# Shaping a nanobody against a rhodanese domain

The nanobody covers a mostly helical surface where hydrophobic side chains sit among charged and polar ones. That surface belongs to a rhodanese domain-containing protein from Actinomycetota. Every structure and outcome here is computed, not measured.

Target: MALGINNSPSIEPEQLEKLIQDGFKLIDVREQDEWNAGHHKSAEHIPMGMITDNMNKFKDSEKYIFVCRSGARSGRVTNFIASQDIESYNLSGGMKELQNFTEKIFNSEGNPGQII

Starting nanobody: EVQLVESGGGLVQPGGSLRLSCAASGVTSGDYIMGWFRQAPGKGREFVATHASDGDDDRTNYADSVKGRFTISRDNAGNSVYLQMNSLRAEDTAVYYCLFMEIDVEDSPIFIPYWGQGTQVTVSS

Predicted complex (target, then binder):
């Protein structure tokens, strides 16, 4: 039985832009170096190691999409947050797949970024 | 295999106090997050408090709704966690669940939670 993203609620990368427009908050749980190299323009960065330190940020009145590099780390986070009746989805395929569906990947200097 | 046993719940008047305990067994070694979530009927589990010990530092976090009233603590061995609940209100009525979650060598929670069976706290109004 695989850990992490088995049974996680998920969305596909091509849905992301519409969901952001609909008020979903994109949370990138990757490490700082991954974030600095390239991330979605609309994302907020909360590394996986800081999620539990930031539990007050997650409101049951808000809607969330969690993303990591491939979807495994973010799938486990999604399951944990969704268990609290907070509407949450994992971005299937992670940033690796998302980069093929958007031009909104920038590094921390605001220039075109790379997914590492 | 990690097992969690909660105790200390009960019926209490508004303004009263209770102390919850959670003992973890089957823990081999390493750093852990332990904590408390609660669930009122018809609702999801709500964050209450966490205590993380990852080597040199202990970190505690509290839900805004309980700050100043509840205190989380952990015994010296690190395998038991306590929740001192003061100034209890009717809205604190819930089943309280103990959380255990391992922290990996990178000081990051692995997000594979273990939950206890729960202990009922009822604050009569």
């Amino acid at each position: 039985m695989a850990l992490g993203i088995n049974n996680s609620p998920s969305i596909e990368p091509e849905q992301l832009e519409k969901l952001i427009q609909d008020g979903f908050k994109l949370i990138d749980v990757r490490e700082q170096d991954e974030w600095n190299a390239g991330h979605h323009k609309s994302a907020e960065h909360i590394p996986m190691g800081m999620i539990t330190d930031n539990m007050n940020k997650f409101k049951d009145s808000e809607k969330y999409i969690f993303v990591c590099r491939s979807g495994a780390r973010s799938g486990r986070v999604t399951n944990f947050i969704a268990s609290q009746d907070i509407e949450s989805y994992n971005l299937s395929g992670g940033m690796k797949e998302l980069q093929n569906f958007t031009e909104k990947i920038f590094n921390s200097e605001g220039n075109p970024g790379q997914i590492i | 295999e990690v097992q969690l046993v909660e105790s200390g719940g009960g019926l209490v008047q508004p303004g009263g106090s209770l102390r919850l305990s959670c003992a973890a067994s089957g823990v081999t070694s390493g750093d852990y997050i332990m904590g408390w979530f609660r669930q009122a009927p018809g609702k999801g589990r709500e964050f209450v408090a966490t205590h993380a010990s990852d080597g040199d530092d202990d970190r505690t976090n509290y839900a805004d709704s309980v700050k100043g009233r509840f205190t989380i603590s952990r015994d010296n061995a690190g395998n038991s966690v306590y929740l001192q609940m003061n100034s209890l209100r009717a809205e604190d009525t819930a089943v309280y669940y103990c959380l255990f979650m391992e922290i990996d060598v990178e000081d990051s929670p692995i997000f594979i939670p273990y939950w206890g069976q729960g202990t009922q706290v009822t604050v009569s109004s």

Numbering is sequential along each chain, with no antibody scheme. Edited residues are always the binder's, and each trial is built on and compared with the best design so far, initially the starting nanobody.

## The CDR3 loop and the CDR2 edge

Trial 1. Do Ser108 to Ile, Pro109 to Ile and Pro113 to Arg raise affinity?

Prediction: No, affinity falls sharply. Ser108 hydrogen-bonds to target Gly49's backbone, while the prolines rest on target Gly49 and Phe80. The variant has no reliable pose; removing both prolines may loosen CDR3.

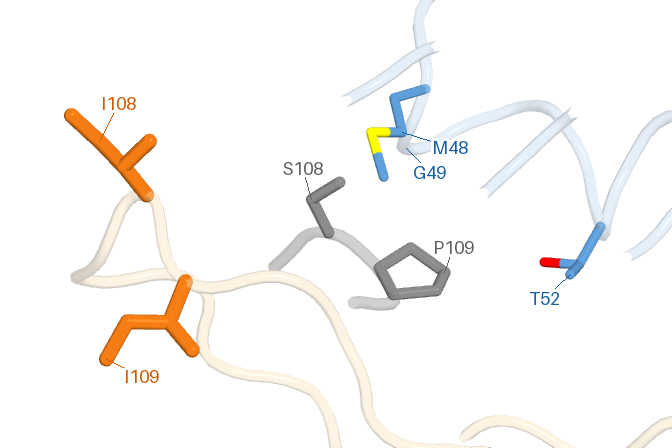
Pro109 to Ile and Ser108 to Ile, overlaid on the earlier pose near target Met48, Gly49 and Thr52, with old side chains gray, new ones orange and target residues blue. Throughout, dashed lines are the polar contacts of just the one model drawn; some don't hold up in repeat predictions, and the text doesn't count them.

Trial 2. Are Arg59 to Ser and Ser108 to Arg harmful or helpful to the complex?

Prediction: Very harmful. Arg59 forms a salt bridge with target Asp53, which the short serine hardly reaches. Arg108 trades the Gly49 hydrogen bond for a salt bridge with target Glu31, apparently a poor substitute.

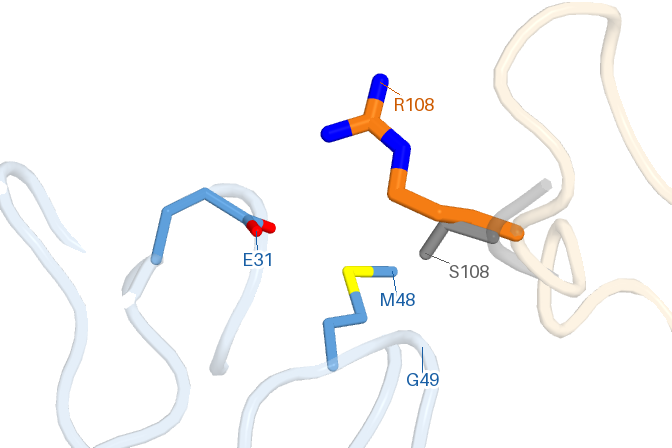
Ser108 to Arg beside target Glu31, Met48 and Gly49.

Trial 3. With Arg59 to Leu, Ile110 to Phe and Phe111 to Leu, would the complex be more or less stable?

Prediction: Much less stable. Phe111 lies against target Met48, Ile51, Thr52, Arg76, Val77 and Phe80, a patch leucine may underfill. Leu59 cannot form a salt bridge either, but with no dependable pose the cause stays open.

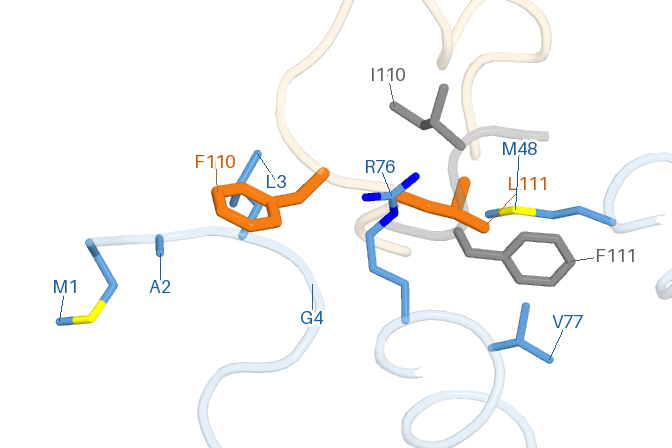
Phe111 to Leu and Ile110 to Phe, overlaid on the earlier pose near target Met48, Arg76 and Val77.

Trial 4. True or false: Arg59 to Asn, Phe111 to Tyr and Ile112 to Phe leave binding about the same?

Prediction: False; the variant binds far worse. Its placement is uncertain. Position 59 loses its charge, tyrosine brings a hydroxyl to a largely hydrophobic patch, and a ring replaces the isoleucine touching target Arg76. Any could contribute.

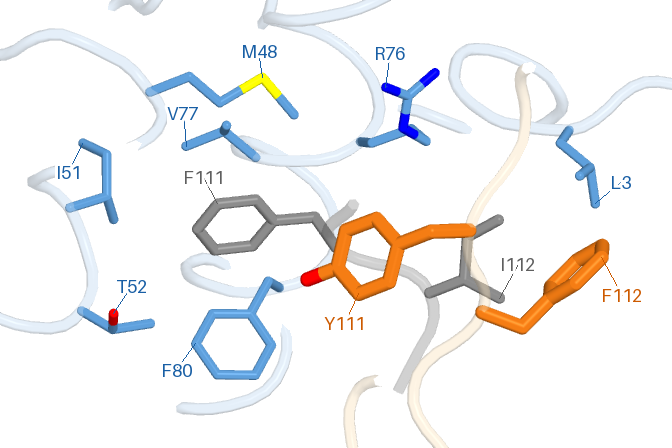
Phe111 to Tyr and Ile112 to Phe, overlaid on the earlier pose near target Met48, Arg76 and Phe80.

Trial 5. How does a variant with Ser108 to Asn, Ile112 to Lys and Pro113 to Arg compare in affinity?

Prediction: It falls far short. No convincing pose emerges. Positive charges replace the residues that lean on target Arg76 and Phe80, so repulsion from that arginine is plausible.

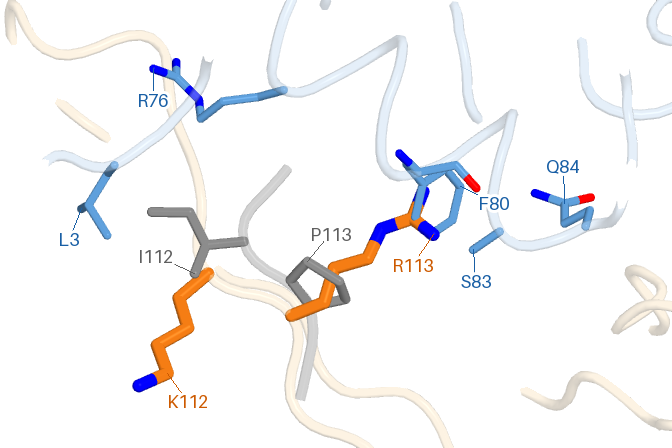
Pro113 to Arg and Ile112 to Lys, overlaid on the earlier pose near target Arg76 and Phe80.

Trial 6. Is affinity gained with Ile33 to His, Arg59 to Asp and Ser108 to Trp?

Prediction: No, it drops steeply. The binding position is again unresolved. Asp59 could repel target Asp53, histidine makes CDR1's contact with target Thr52 more polar, and tryptophan is far bulkier than serine.

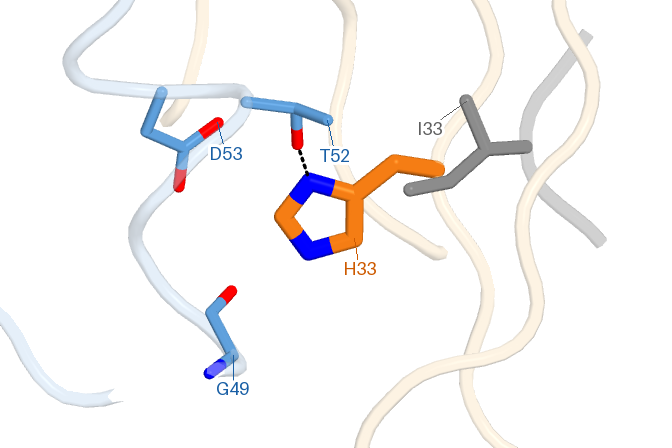
Ile33 to His beside target Gly49, Thr52 and Asp53.

## CDR3 along target Arg76

Trial 7. Do Ser108 to Gly and Ile110 to Met harm or help the complex?

Prediction: Neither; they are roughly neutral and are not kept. Gly108 gives up the hydrogen bond to target Gly49, which therefore seems dispensable. Met110 retains the bond to target Arg76, made through a backbone that both residues share.

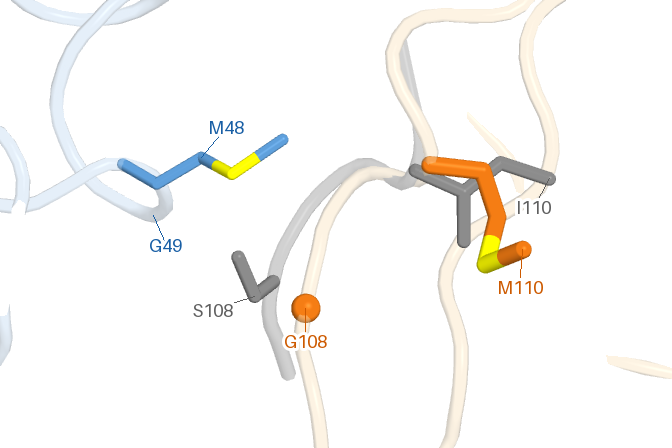
Ile110 to Met and Ser108 to Gly near target Met48 and Gly49.

Trial 8. Would Leu99 to Met, Ile110 to Trp and Ile112 to Phe make the complex more or less stable?

Prediction: Less stable. Met99 and Phe112 preserve contact with target Phe80 and Arg76, respectively. Trp110 loses the backbone bond to Arg76, and binder Ser108 and Pro109 leave target Gly49, suggesting that the added bulk shifts the loop.

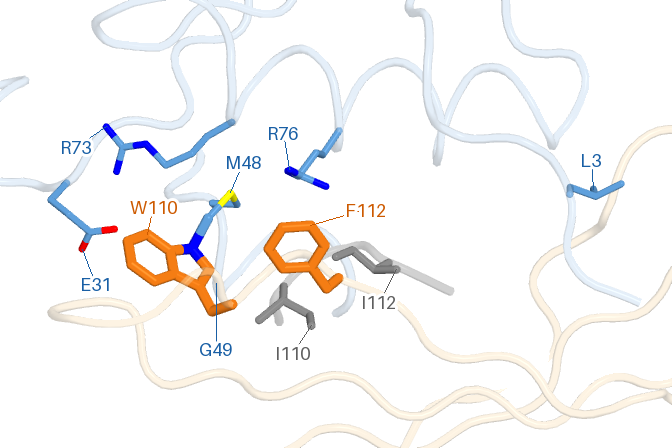
Ile110 to Trp and Ile112 to Phe near target Gly49, Arg73 and Arg76.

Trial 9. True or false: binding stays level with Met101 to Ala, Ile110 to Leu and Phe111 to Leu?

Prediction: False; binding is much weaker. Met101 and Phe111 both touch target Phe80, and both shrink. No pose is trustworthy, but because Arg59 is retained, lost hydrophobic bulk is a reasonable suspect.

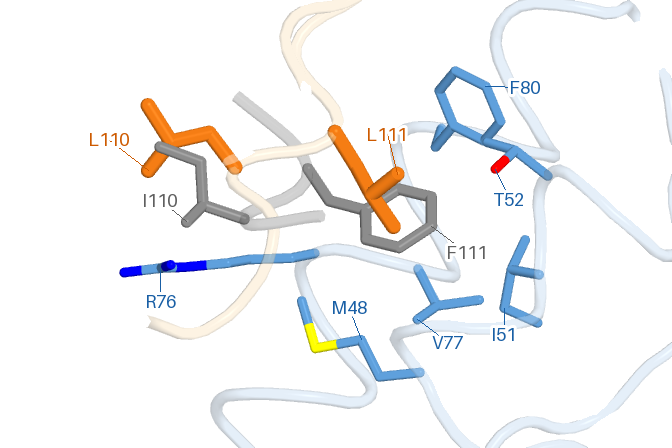
Phe111 to Leu and Ile110 to Leu near target Met48, Arg76 and Phe80.

## Around target Gly49 and Phe80

Trial 10. How does affinity compare after Met101 to Ile and Ile103 to Leu?

Prediction: The variant comes out ahead and becomes the best design so far. Ile101 keeps the contact with target Phe80. Ile103 has no lasting contact, whereas Leu103 settles on target Gly49 as binder Ser108 and Pro109 withdraw. Leucine branches farther from the backbone, which may help it reach the flat surface a glycine offers. Binder Thr50 also meets target Thr52.

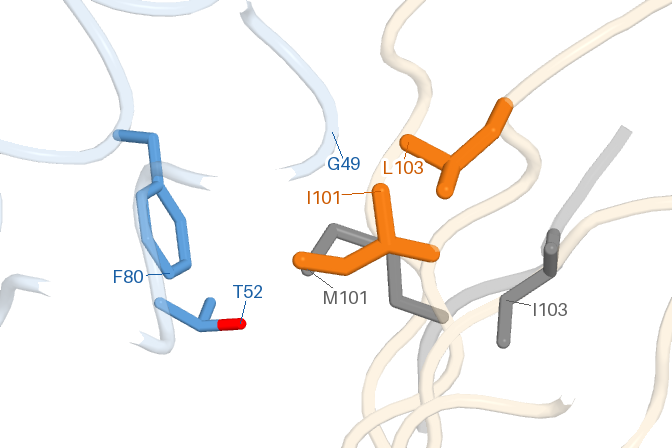
Met101 to Ile and Ile103 to Leu near target Gly49, Thr52 and Phe80.

Trial 11. Do Asp56 to Gly, Ile101 to Leu and Pro113 to Phe increase affinity?

Prediction: Yes, affinity improves, and all three edits carry forward. Where Pro113 meets only target Phe80, Phe113 spreads across target Asn79, Phe80 and Ser83. Leu101 leaves Phe80 and just grazes target Thr52, while binder position 56 makes no stable contact either way. Framework Arg45 gains a backbone bond with target Gln84. The broad ring is a likely contributor, though it is not tested alone.

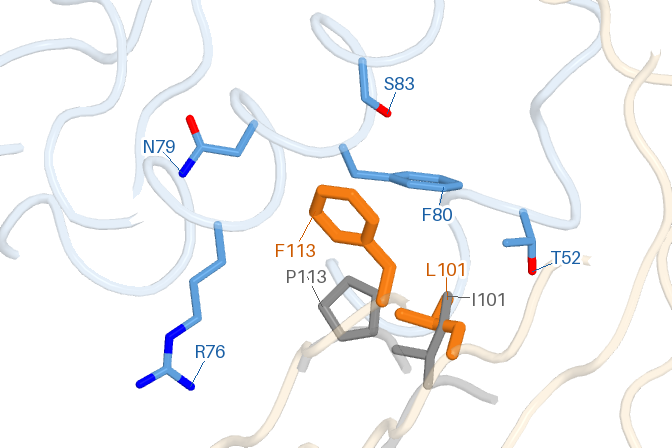
Pro113 to Phe and Ile101 to Leu near target Thr52, Asn79, Phe80 and Ser83.

Trial 12. Are Ile33 to Tyr, Leu103 to Gly and Val105 to Ile helpful or harmful?

Prediction: Strongly harmful. Tyr33 still touches target Thr52, but Gly103 has no side chain to cover target Met48 and Gly49, as Leu103 now does. Ile105 loses valine's faint contacts. Uncovering that patch probably matters.

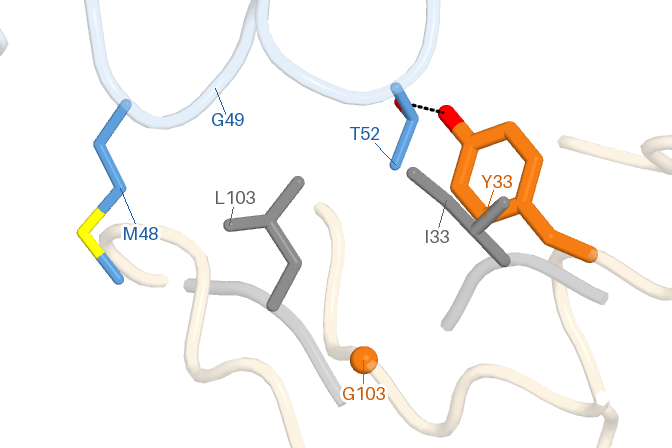
Ile33 to Tyr and Leu103 to Gly near target Met48, Gly49 and Thr52.

Trial 13. If Leu99 to Phe and Pro109 to Val went in, would the complex be more or less stable?

Prediction: Far less stable. Phe99 adds target Thr52 to its Phe80 contact. However, Pro109 now rests on target Arg73 and bonds to target Arg76 through its backbone, and Val109 does neither. Proline's rigid ring may hold the loop in place.

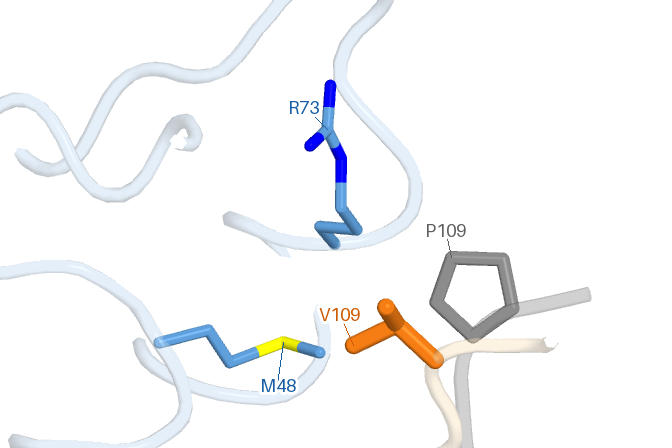
Pro109 to Val near target Met48 and Arg73.

## The flanks of the interface

Trial 14. True or false: Arg59 to Lys and Leu99 to Tyr leave binding roughly unchanged?

Prediction: False; the variant binds far worse. It has no credible pose. Lysine keeps the charge but may lack arginine's geometry for pairing with target Asp53; alternatively, tyrosine may crowd target Phe80.

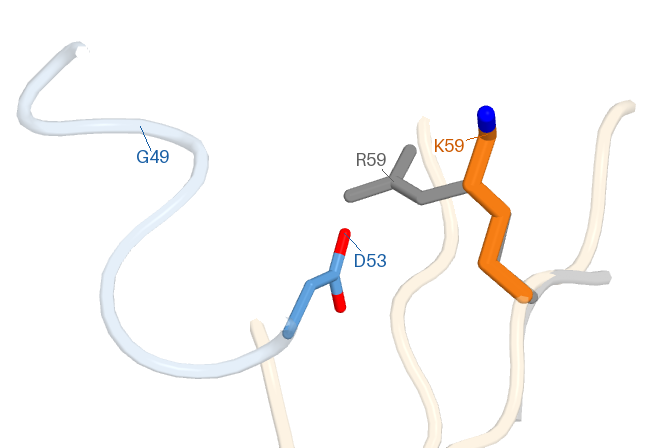
Arg59 to Lys near target Gly49 and Asp53.

Trial 15. Where does affinity stand with Ile33 to Leu and Leu103 to Tyr?

Prediction: It falls short. Leu33 maintains contact with target Thr52, but Tyr103 abandons target Met48 and Gly49 and only brushes Thr52. Framework Asn61 also loses its bonds to the target backbone. Tyrosine may be too large here.

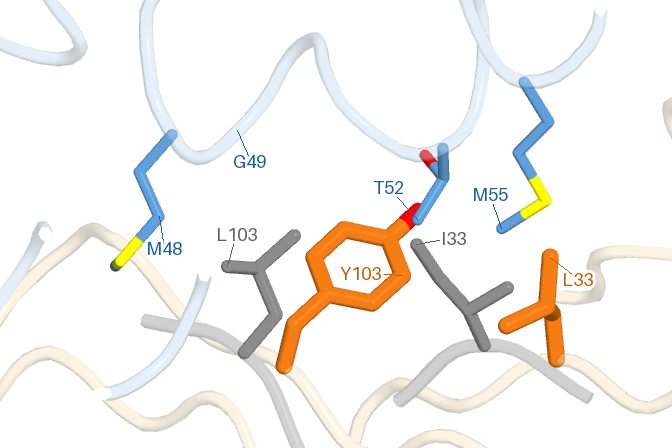
Leu103 to Tyr and Ile33 to Leu near target Met48, Gly49 and Thr52.

Trial 16. Do Asp104 to Arg, Val105 to Pro and Phe113 to Leu bring a gain in affinity?

Prediction: No, affinity decreases. Arg104, replacing a scarcely engaged aspartate, forms a salt bridge with target Glu31, while Pro105 drops valine's light contacts. Leu113 keeps target Phe80 but no longer packs against Asn79 and Ser83, a loss that may outweigh the new charge pair.

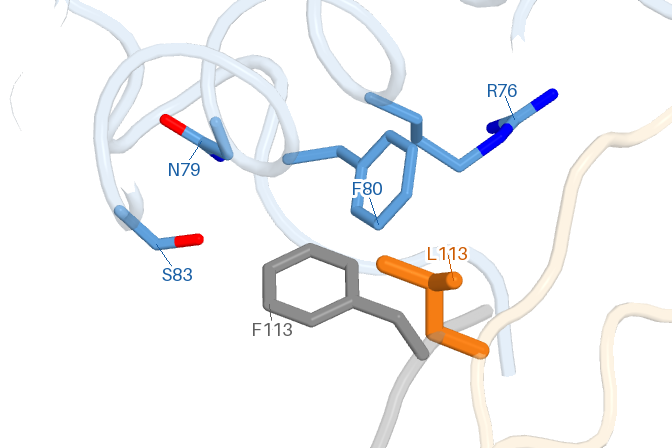
Phe113 to Leu near target Asn79, Phe80 and Ser83.

## The whole interface

The best design comes from trial 11 and is predicted to bind far better than the start, with a confidently modelled interface. Its net edits are Asp56 to Gly, Met101 to Leu, Ile103 to Leu and Pro113 to Phe.

Final nanobody: EVQLVESGGGLVQPGGSLRLSCAASGVTSGDYIMGWFRQAPGKGREFVATHASDGGDDRTNYADSVKGRFTISRDNAGNSVYLQMNSLRAEDTAVYYCLFLELDVEDSPIFIFYWGQGTQVTVSS

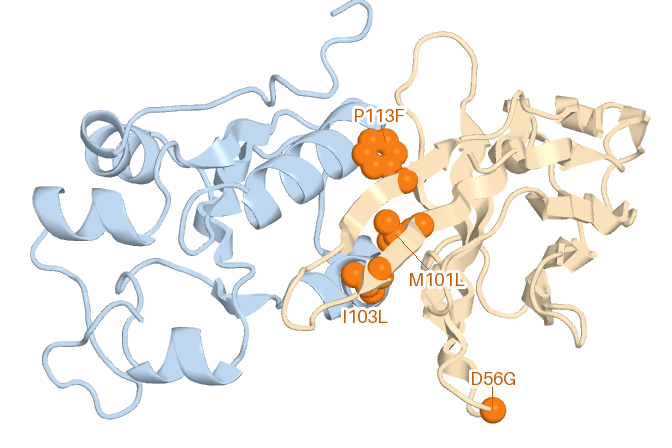
The final complex, with the target pale blue, the binder pale orange and side chains that differ from the start as orange spheres.

Because the edits come in groups, individual preferences are inferences. The predictions favor hydrophobic cover around target Phe80, supplied by binder Leu99, Phe111, Phe113 and Trp115, with phenylalanines at 111 and 113 spanning the neighboring surface. They also favor a medium-sized leucine at binder 103 over target Met48 and Gly49, a rigid Pro109 beside target Arg73 and Arg76, and Arg59 opposite target Asp53. Binder Ile33 covers target Thr52, while framework Arg45, Asn61, Tyr62 and Asp64 add hydrogen bonds.

The predictions argue against replacing Arg59, shrinking Phe111 or Phe113, adding positive charge at 112 and 113, or putting rings at 99 or 110. Neither variant with a salt bridge to target Glu31 comes out ahead, so they favor keeping the central contacts over trading them for that outlying charge.